The binder covers a mostly helical face of a flagellin lysine-N-methylase from Bacillota, where leucines and valines lie among charged side chains and short loops flank the helices. The binder is a nanobody, and both chains are numbered sequentially, so its positions need not match standard antibody schemes. Every structure and binding effect described here is a model's prediction, with no experiment behind it.

The target sequence, which may be one domain of the enzyme: MEELSLNNLTKDIPIMLETMEGVIEDQSMKDGLRNIPNNNQIQMRLVKELMDKKLIQGVSSERYLKVVKETLLGIGYVEGADIREVLKTYEKNYNEYVLPYIKEKEYILENYLVNEYFMEIMPFGKYKSIWDSYMFLCVIYSMVKLHMIGVSGHYKELNDDLTLKIIQSFSKAILHNERYIQGIIKLLKNNGYDSLAYMAILVKNN

The starting nanobody: QVQLVESGGGLVQAGGSLRLSCAASGSIKGPIMMGWYRQAPGKQRELVAAIFVSKGINYADSVKGRFTLSRDNAKNTVYLQMNSLKPEDTAVYYCNVEGYGSYWGQGTQVTVSS

Structure prediction before any mutation:
């Protein structure tokens, strides 16, 4: 895979995405990914830990703090909770509320989220490589999905208004926080989570 | 039934210190967050400091480095140590616990004179 220049980043992005899709569709990669089946617990724990890192750094947005509280309550991630029961609730909320919403919108919402975050991340040269940008897109997608799963469980529904509130508060708290972004990329690399296998875990749908 | 009892407010000179306490009476179902909000006259209530179930502590930017939140798990009590107080810290401080319910104290006045 050739290194992309900052000056041509927007031209190279569709090519890069097609190349990564080809790698993901490769049978040897699919075989490796099958050895990480049913890792919703790893997905949930990783993504929640990324959310917790933002809380430790500091959140000034009351809107985003409300989304965080609703996320924790919606999956039953409370003091003393059994992680296996939290995972069951996480999976139930996805299948009952998030999946029907996404299927009704087909892939429009996912394409919208990817395009909005991709435009904010890529055109301004925040990252040295396309791989780093892809990693953070996977992180953003998985964090928004965690919030959709939790918030929908809290309200027993998912709709456009709730989704918009999640996206707006998340974008303000996370996407405009360069220090947090750089910290997450460093965390992923230092812990060996910067592989296609871990990116697949983050974004895998049930 | 849960009651939050705040103590430790009062009048203090700028540069001084106060320690707020909040003790929960009763059993809080499904706690996820414990901490302090404040509301100055004519302003909206704002988060000052909170500890989450993950043990992370979130501070408002205006109080970082001056205020310290701590929790005594055995007593189910949170403390807010406020150092280097400024007149702009003058507010009613409310203890808050979030869980399956939302619980608030009645508030304790903190007044910082110049």
């Amino acid at each position: 895979m050739e290194e992309l220049s900052l000056n041509n980043l927007t031209k190279d992005i569709p090519i890069m995405l097609e190349t990564m899709e080809g790698v993901i569709e490769d049978q040897s990669m699919k075989d490796g990914l099958r050895n990480i089946p049913n890792n919703n617990q790893i997905q949930m724990r990783l993504v929640k830990e990324l959310m917790d890192k933002k809380l430790i750094q500091g959140v000034s947005s009351e809107r985003y703090l409300k989304v965080v509280k609703e996320t924790l309550l919606g999956i039953g991630y409370v003091e003393g909770a059994d992680i296996r029961e939290v995972l069951k609730t996480y999976e139930k909320n996805y299948n009952e509320y998030v999946l029907p919403y996404i299927k009704e919108k087909e892939y429009i919402l996912e394409n919208y989220l990817v395009n909005e975050y991709f435009m904010e991340i890529m055109p301004f040269g925040k990252y040295k490589s396309i791989w780093d940008s892809y990693m953070f897109l996977c992180v953003i997608y998985s964090m928004v999905k965690l919030h959709m799963i939790g918030v929908s469980g809290h309200y027993k529904e998912l709709n456009d208004d709730l989704t918009l509130k999640i996206i707006q508060s998340f974008s303000k708290a996370i996407l405009h926080n360069e220090r947090y972004i750089q910290g997450i990329i460093k965390l992923l690399k230092n812990n060996g989570y910067d592989s296609l296998a871990y990116m697949a875990i983050l974004v895998k749908n049930n | 039934q849960v009651q939050l009892v705040e103590s430790g407010g009062g009048l203090v000179q700028a540069g001084g210190s106060l320690r707020l306490s909040c003790a929960a009476s009763g059993s809080i179902k499904g706690p996820i967050m414990m901490g302090w909000y404040r509301q100055a006259p004519g302003k909206q209530r704002e988060l000052v400091a909170a500890i989450f179930v993950s043990k992370g502590i979130n501070y408002a930017d205006s109080v970082k480095g001056r205020f310290t939140l701590s929790r005594d798990n055995a007593k189910n009590t949170v403390y807010l140590q406020m150092n280097s107080l400024k007149p702009e810290d003058t507010a009613v401080y409310y203890c808050n616990v979030e869980g399956y319910g939302s619980y608030w104290g009645q508030g304790t006045q903190v007044t910082v004179s110049s």

At the outset, the nanobody's CDR1 lies against the target's Lys69, Leu72, Leu73, Val78 and Glu79. CDR2 stretches from the target's Asp52 and Leu55 to the loops around Val59 and Tyr77, while Tyr100 of CDR3 meets target Leu73 and Val78. From the framework, Arg71 forms a salt bridge with target Glu79. Each variant is built on the working design, the best so far, and compared with it; the changes are always in the binder.

We begin with Gly56→Arg/Asn58→Leu in CDR2. Gly56 only grazes target Ile56, while Asn58 lies against the target's Gly58 and Val59 and hydrogen-bonds to the Val59 backbone. Bearing these substitutions, the binder is predicted to bind about as strongly as before, so the starting design stays. Arg56 forms a salt bridge with target Glu49 and leans on Asp52 and Ile56, but Leu58 gives up the hydrogen bond. Gain and loss may cancel.

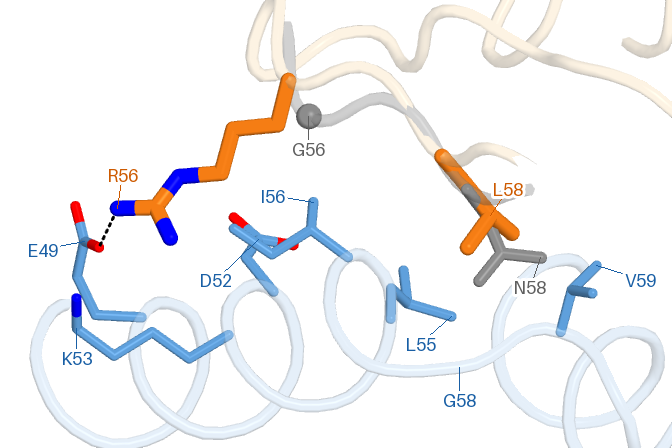
Gly56→Arg/Asn58→Leu near target Glu49, Asp52, Ile56, Gly58 and Val59, with old side chains gray, new ones orange and target residues blue. Only one of the repeated predictions is pictured each time, with dashes for its possible hydrogen bonds; the description keeps to bonds found in a majority of the models.

Asn58→Pro changes just the residue that bonds to the target's Val59 backbone. Here's my read on the prediction: probably a gain in affinity, and this becomes the working design. Proline cannot donate that bond, but its ring rests against target Leu55 and Val59, and framework Tyr37 gains a hydrogen bond to target Glu62. A compact nonpolar contact, perhaps with a stiffer backbone, seems to repay the loss.

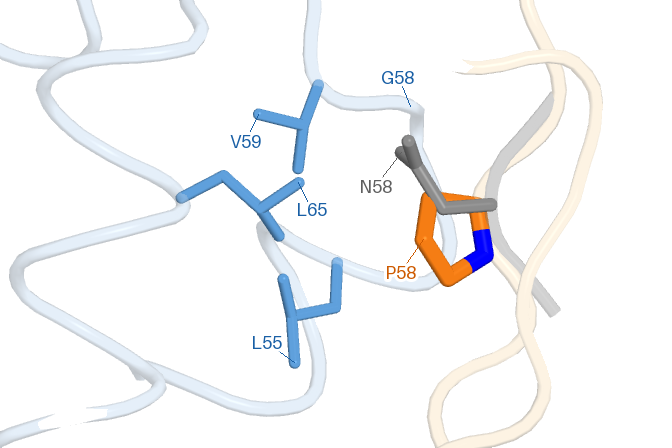
Asn58→Pro beside target Leu55, Gly58 and Val59.

Next comes Pro31→Ile/Ile32→Val/Gly56→Ala. In CDR1, Pro31 pairs backbone to backbone with target Glu79, and Ile32 sits among the target's Lys69, Leu72, Leu73 and Val78; Gly56 skims target Leu55 and Ile56. Here the changes raise predicted binding, and all three are carried forward. Ile31 and Val32 preserve the backbone bond and those neighbors, while the methyl of Ala56 now contacts Leu55 and Ile56 properly. Filling that gap is a plausible benefit, though the credit is shared.

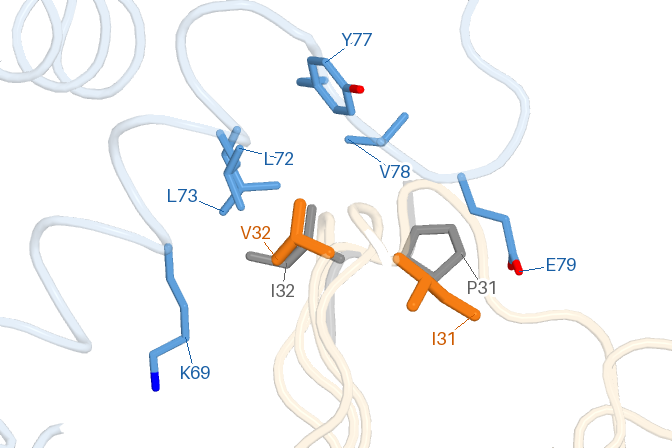
Pro31→Ile and Ile32→Val with target Lys69, Leu72, Leu73, Val78 and Glu79.

Phe52→Asp/Ser54→Thr alters two CDR2 residues. Phe52 rests on the target's Leu55, Leu65, Val68 and Leu72, and Ser54 hydrogen-bonds to target Asp52. With these substitutions, the binder is expected to bind far less strongly. Thr54 keeps the bond and adds contact with target Tyr77, but the new aspartate abandons the hydrophobic patch and sits close to the target's own Asp52. Lost burial and charge repulsion are the likely costs.

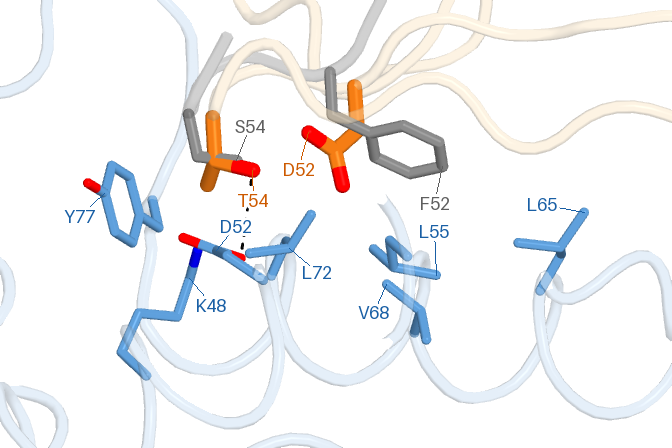
Phe52→Asp/Ser54→Thr among target Asp52, Leu55, Leu65, Val68, Leu72 and Tyr77.

Val53→Lys replaces the CDR2 side chain that nestles against the target's Tyr77, Val78 and Glu79. My read on the model: probably a large loss in affinity. Lysine touches the same residues, yet makes no salt bridge with Glu79. I suspect a long, charged chain fits poorly here and sheds water without compensation.

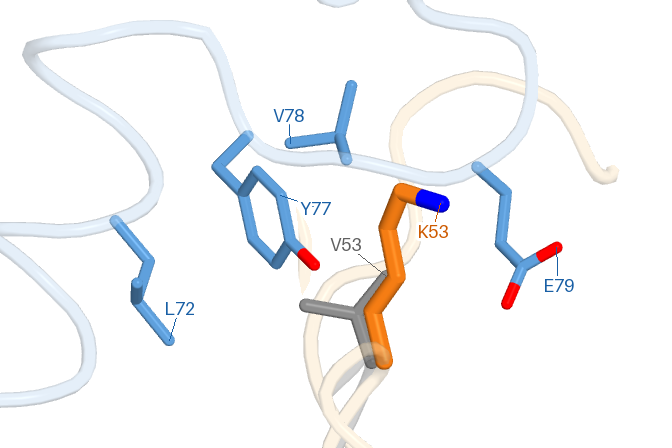
Val53→Lys against target Tyr77, Val78 and Glu79.

Val53→Tyr puts an aromatic ring against that same stretch of target loop. Here the change lowers computed binding. Tyrosine keeps valine's neighbors, but elsewhere the binder's Ala56 slips off target Ile56 and Tyr37 loses its close fit against target Glu62. The extra bulk may disturb how the binder seats.

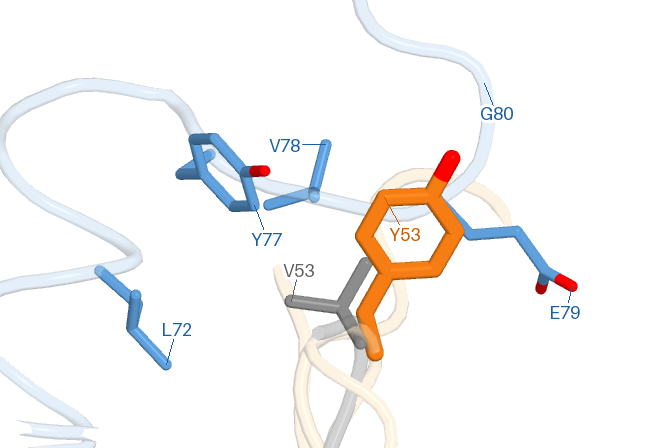
Val53→Tyr beside target Leu72, Tyr77, Val78 and Glu79.

Phe52→Tyr/Val53→Thr introduces a hydroxyl both on the ring covering the target's leucine patch and on its neighbor against the Tyr77 loop. So changed, the binder is predicted to bind much more weakly. Thr53 hydrogen-bonds to the target's Tyr77 backbone and the binder's Glu98 gains a salt bridge with target Lys69, but Tyr52 loses target Leu65 and Val68. Added polar bonds apparently cannot replace a good nonpolar fit, though either change could be responsible.

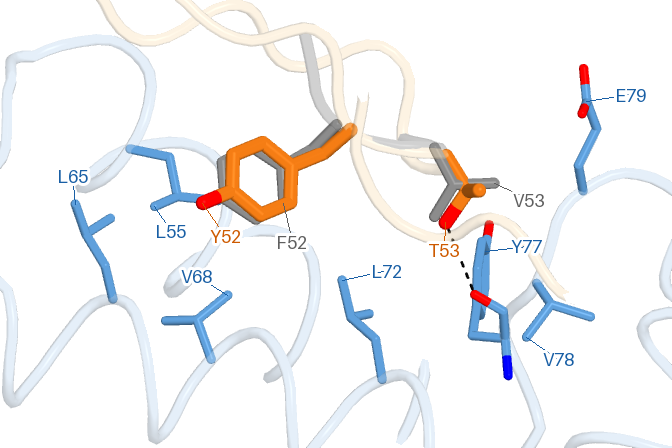
Phe52→Tyr/Val53→Thr with target Leu55, Leu65, Val68, Leu72 and Tyr77.

In Ser54→Tyr/Gly99→Leu, the serine is the one bonded to target Asp52, and the CDR3 glycine hardly reaches target Leu73. I read the prediction as a probable steep drop in affinity. Tyr54 lies against target Tyr77 but forfeits the hydrogen bond, and Leu99 makes little more contact than glycine did. The missing bond may matter, as may a loss of flexibility in CDR3.

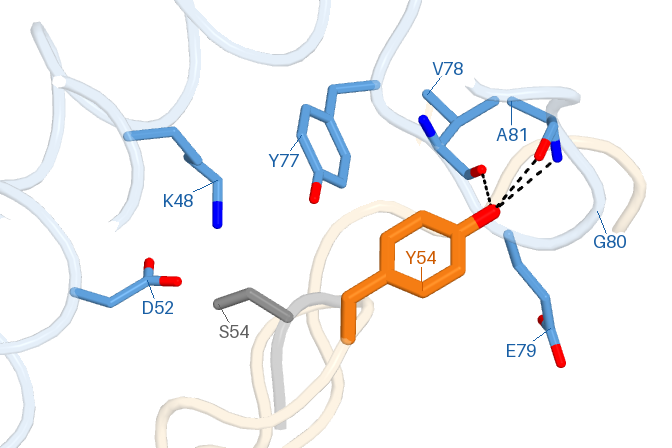
Ser54→Tyr near target Lys48, Asp52 and Tyr77.

Ser54→Thr/Pro58→Ser revisits the hydroxyl bonded to target Asp52 and the proline resting on target Leu55. Here the pair raises modelled binding and gives us a new working design. Thr54 retains the bond while contacting the target's Lys48, Asp52 and Tyr77, and Ser58 hydrogen-bonds to the backbone of target Leu55 and Val59. Both seem well sized for their sites, though their contributions cannot be separated. Threonine's presence here also points to the aspartate as the trouble in Phe52→Asp/Ser54→Thr.

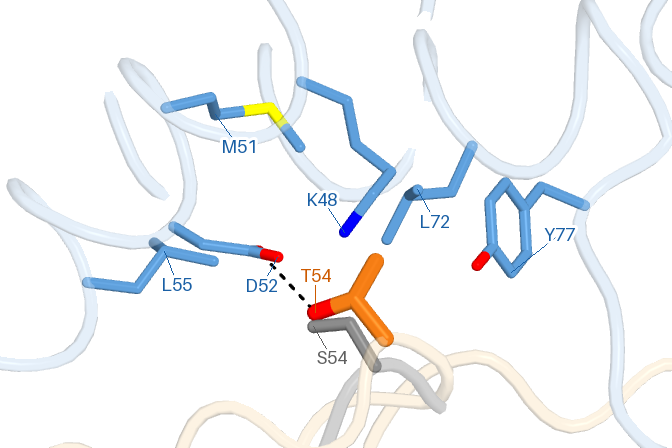
Ser54→Thr with target Lys48, Asp52 and Tyr77.

Gly30→Met/Ile31→Phe/Thr54→Asn spans two loops. Gly30 brushes target Leu73 and Val78, Ile31 holds target Glu79, and Thr54 has the contacts just described. Carrying these substitutions, the binder is expected to bind far less strongly. Met30 reaches Val78 and Phe31 keeps the backbone bond, while Asn54 still bonds to Asp52 but loses Lys48 and Tyr77. Threonine's snug fit may be missed, or CDR1 may tolerate the added bulk poorly.

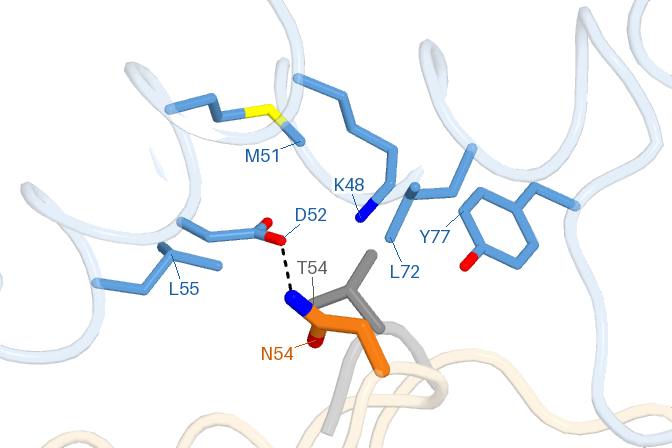
Thr54→Asn near target Lys48, Asp52 and Tyr77.

Gly30→Asn/Ser58→Asn/Tyr100→Arg changes that same glycine, the serine bonded to the target's Leu55 and Val59 backbone, and the tyrosine on target Leu73. My read on the computed result: probably no real difference, and the working design stands. Asn30 contacts target Val78, Asn58 keeps the bond to Val59, and Arg100 largely lets go of Leu73. These may be forgiving positions, or small effects may offset one another.

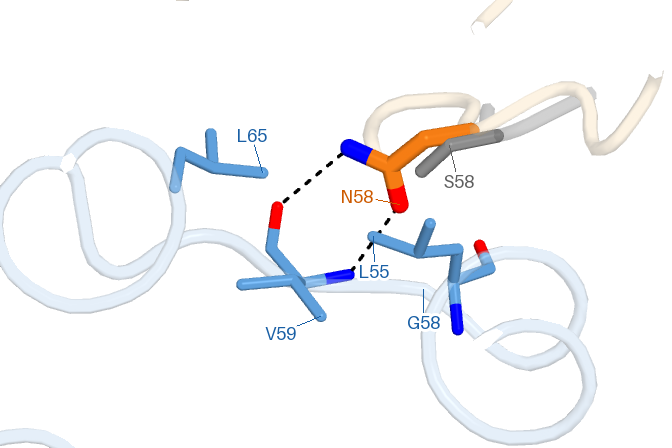
Ser58→Asn beside target Leu55, Gly58 and Val59.

Val53→Phe/Gly99→Tyr replaces the valine, now touching target Leu72 as well as the Tyr77 loop, and the glycine at the edge of target Leu73. Here the changes sharply lower predicted binding. The model finds no dependable placement for the binder, so there are no new contacts to interpret. Crowding would fit the earlier tyrosine result at position 53, but that is a guess.

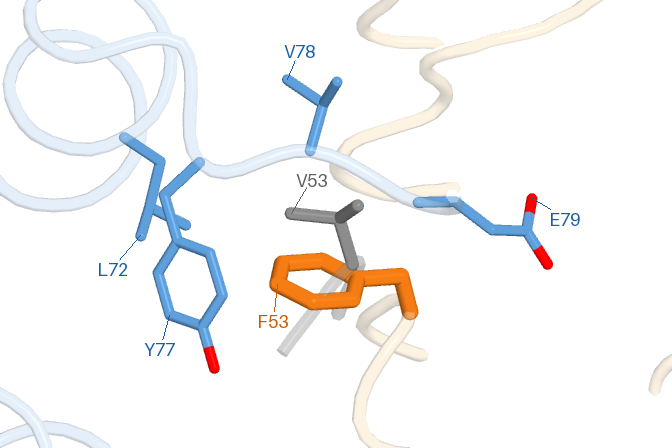
Val53→Phe with target Leu72, Tyr77, Val78 and Glu79.

In Tyr59→Leu/Glu98→Gln/Tyr100→Ile, the binder's Tyr59 scarcely meets target Gly58, Glu98 lies against target Lys69, and Tyr100 against target Leu73. With these substitutions, the binder is predicted to bind less strongly. It also docks differently: Gln98 moves to target Leu55 and Ile56, Ile100 to target Ser60, Ser61, Glu62 and Leu65, and Leu59 has no consistent partner. The old CDR3 residues may help set the orientation, but the shift prevents blaming any single change.

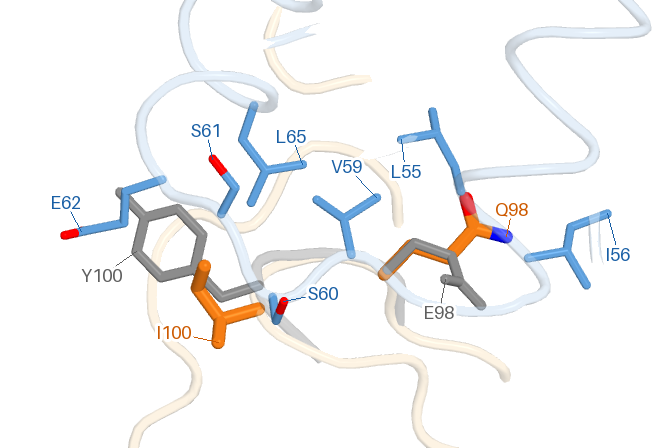
Glu98→Gln and Tyr100→Ile near target Leu55, Ile56, Glu62 and Leu65, with the old binder laid onto the new pose.

Phe52→Arg/Val53→Phe changes the ring on target Leu55, Leu65 and Val68 together with the valine beside the Tyr77 loop. My read on this prediction: probably a large loss in affinity. Arg52 forms a salt bridge with target Asp52 but leaves the hydrophobic patch, and Phe53 lacks valine's contact with target Leu72. Even a complementary charge seems a poor trade for the ring, although Phe53 may share the blame.

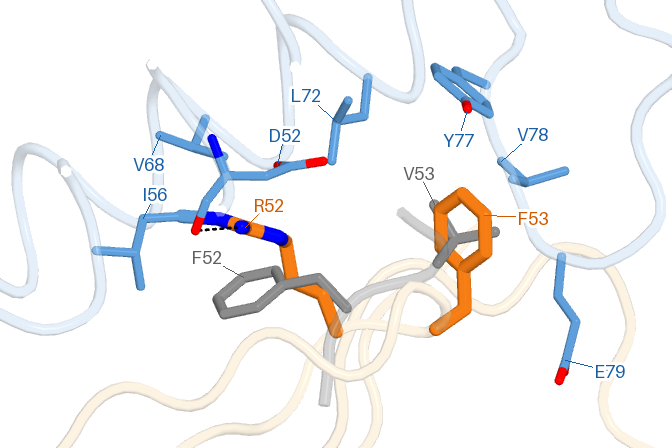
Phe52→Arg/Val53→Phe among target Asp52, Val68, Leu72 and Tyr77.

Ile31→Leu/Ala56→Gly alters the residue paired with target Glu79 and the methyl against the target's Asp52, Leu55 and Ile56. Here the pair lowers expected binding. Leu31 keeps isoleucine's contacts, whereas Gly56 is left just grazing Ile56. That suggests the methyl is useful, consistent with the earlier gain, though position 31 changes on both occasions.

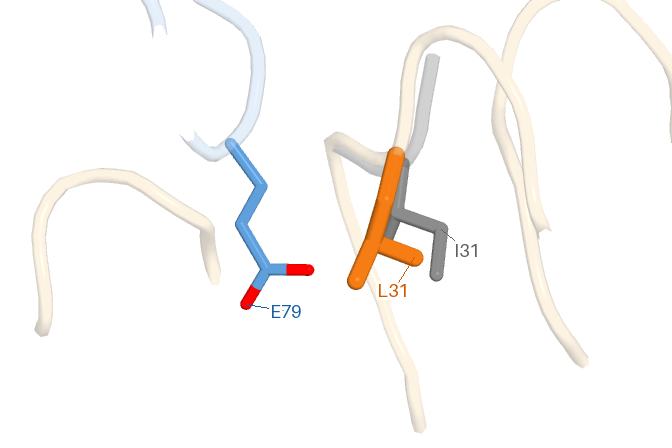
Ile31→Leu beside target Glu79.

Ser58→Tyr replaces the small side chain bonded to the backbone of target Leu55 and Val59. Bearing this substitution, the binder is modelled as binding less strongly. Tyr58 touches only target Gly58 and loses the backbone bonding, and the binder's Tyr37 loses its bond to target Glu62. The ring is probably too large to tuck in where serine and proline fit.

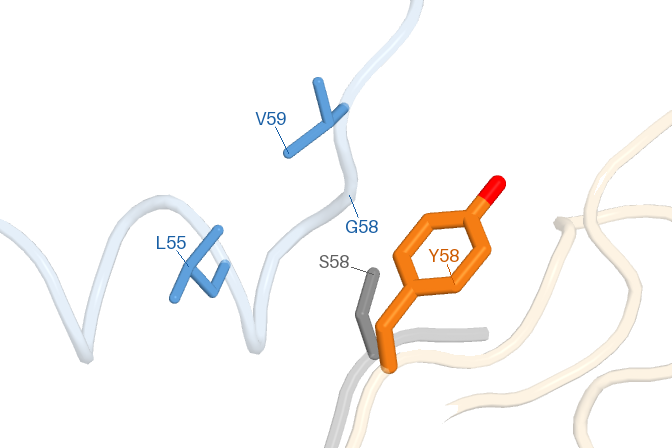
Ser58→Tyr near target Leu55, Gly58 and Val59.

The best design overall is the one reached with Ser54→Thr/Pro58→Ser. Relative to the start it carries Pro31→Ile/Ile32→Val/Ser54→Thr/Gly56→Ala/Asn58→Ser, and it is predicted to bind far better, with a confidently modelled interface.

Its sequence: QVQLVESGGGLVQAGGSLRLSCAASGSIKGIVMMGWYRQAPGKQRELVAAIFVTKAISYADSVKGRFTLSRDNAKNTVYLQMNSLKPEDTAVYYCNVEGYGSYWGQGTQVTVSS

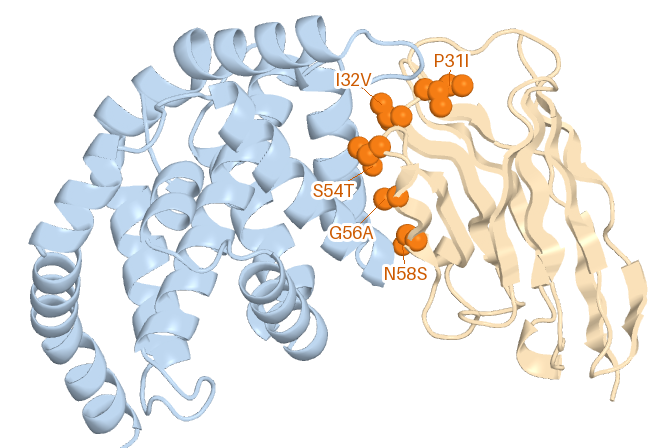
The final complex, with the target pale blue, the binder pale orange and side chains that differ from the start as orange spheres.

For this target, the predictions favor a nonpolar center with compact side chains around it. The binder's Phe52 covers target Leu55, Leu65 and Val68, while Val53 and Val32 fit against target Leu72 and the loop around Val78. Position 54 does best with a small hydroxyl-bearing residue, here threonine, bonded to target Asp52, and position 56 appears to prefer alanine to glycine. Position 58 suits a compact residue that either bonds to the target's backbone, like serine, or rests on Leu55, like proline. The favored design also retains the backbone pairing of position 31 and the Arg71 salt bridge with target Glu79, the Tyr37 bond to target Glu62, and Glu98 and Tyr100 against target Lys69 and Leu73.

The predictions argue against charge or added polarity at binder positions 52 and 53 and against aromatic bulk at 53 and 58. Large residues at 54 and 99 are also suspect, though they appear only alongside other changes. No variant that gains a salt bridge improves predicted binding, so a close fit on the hydrophobic patch looks like the better priority.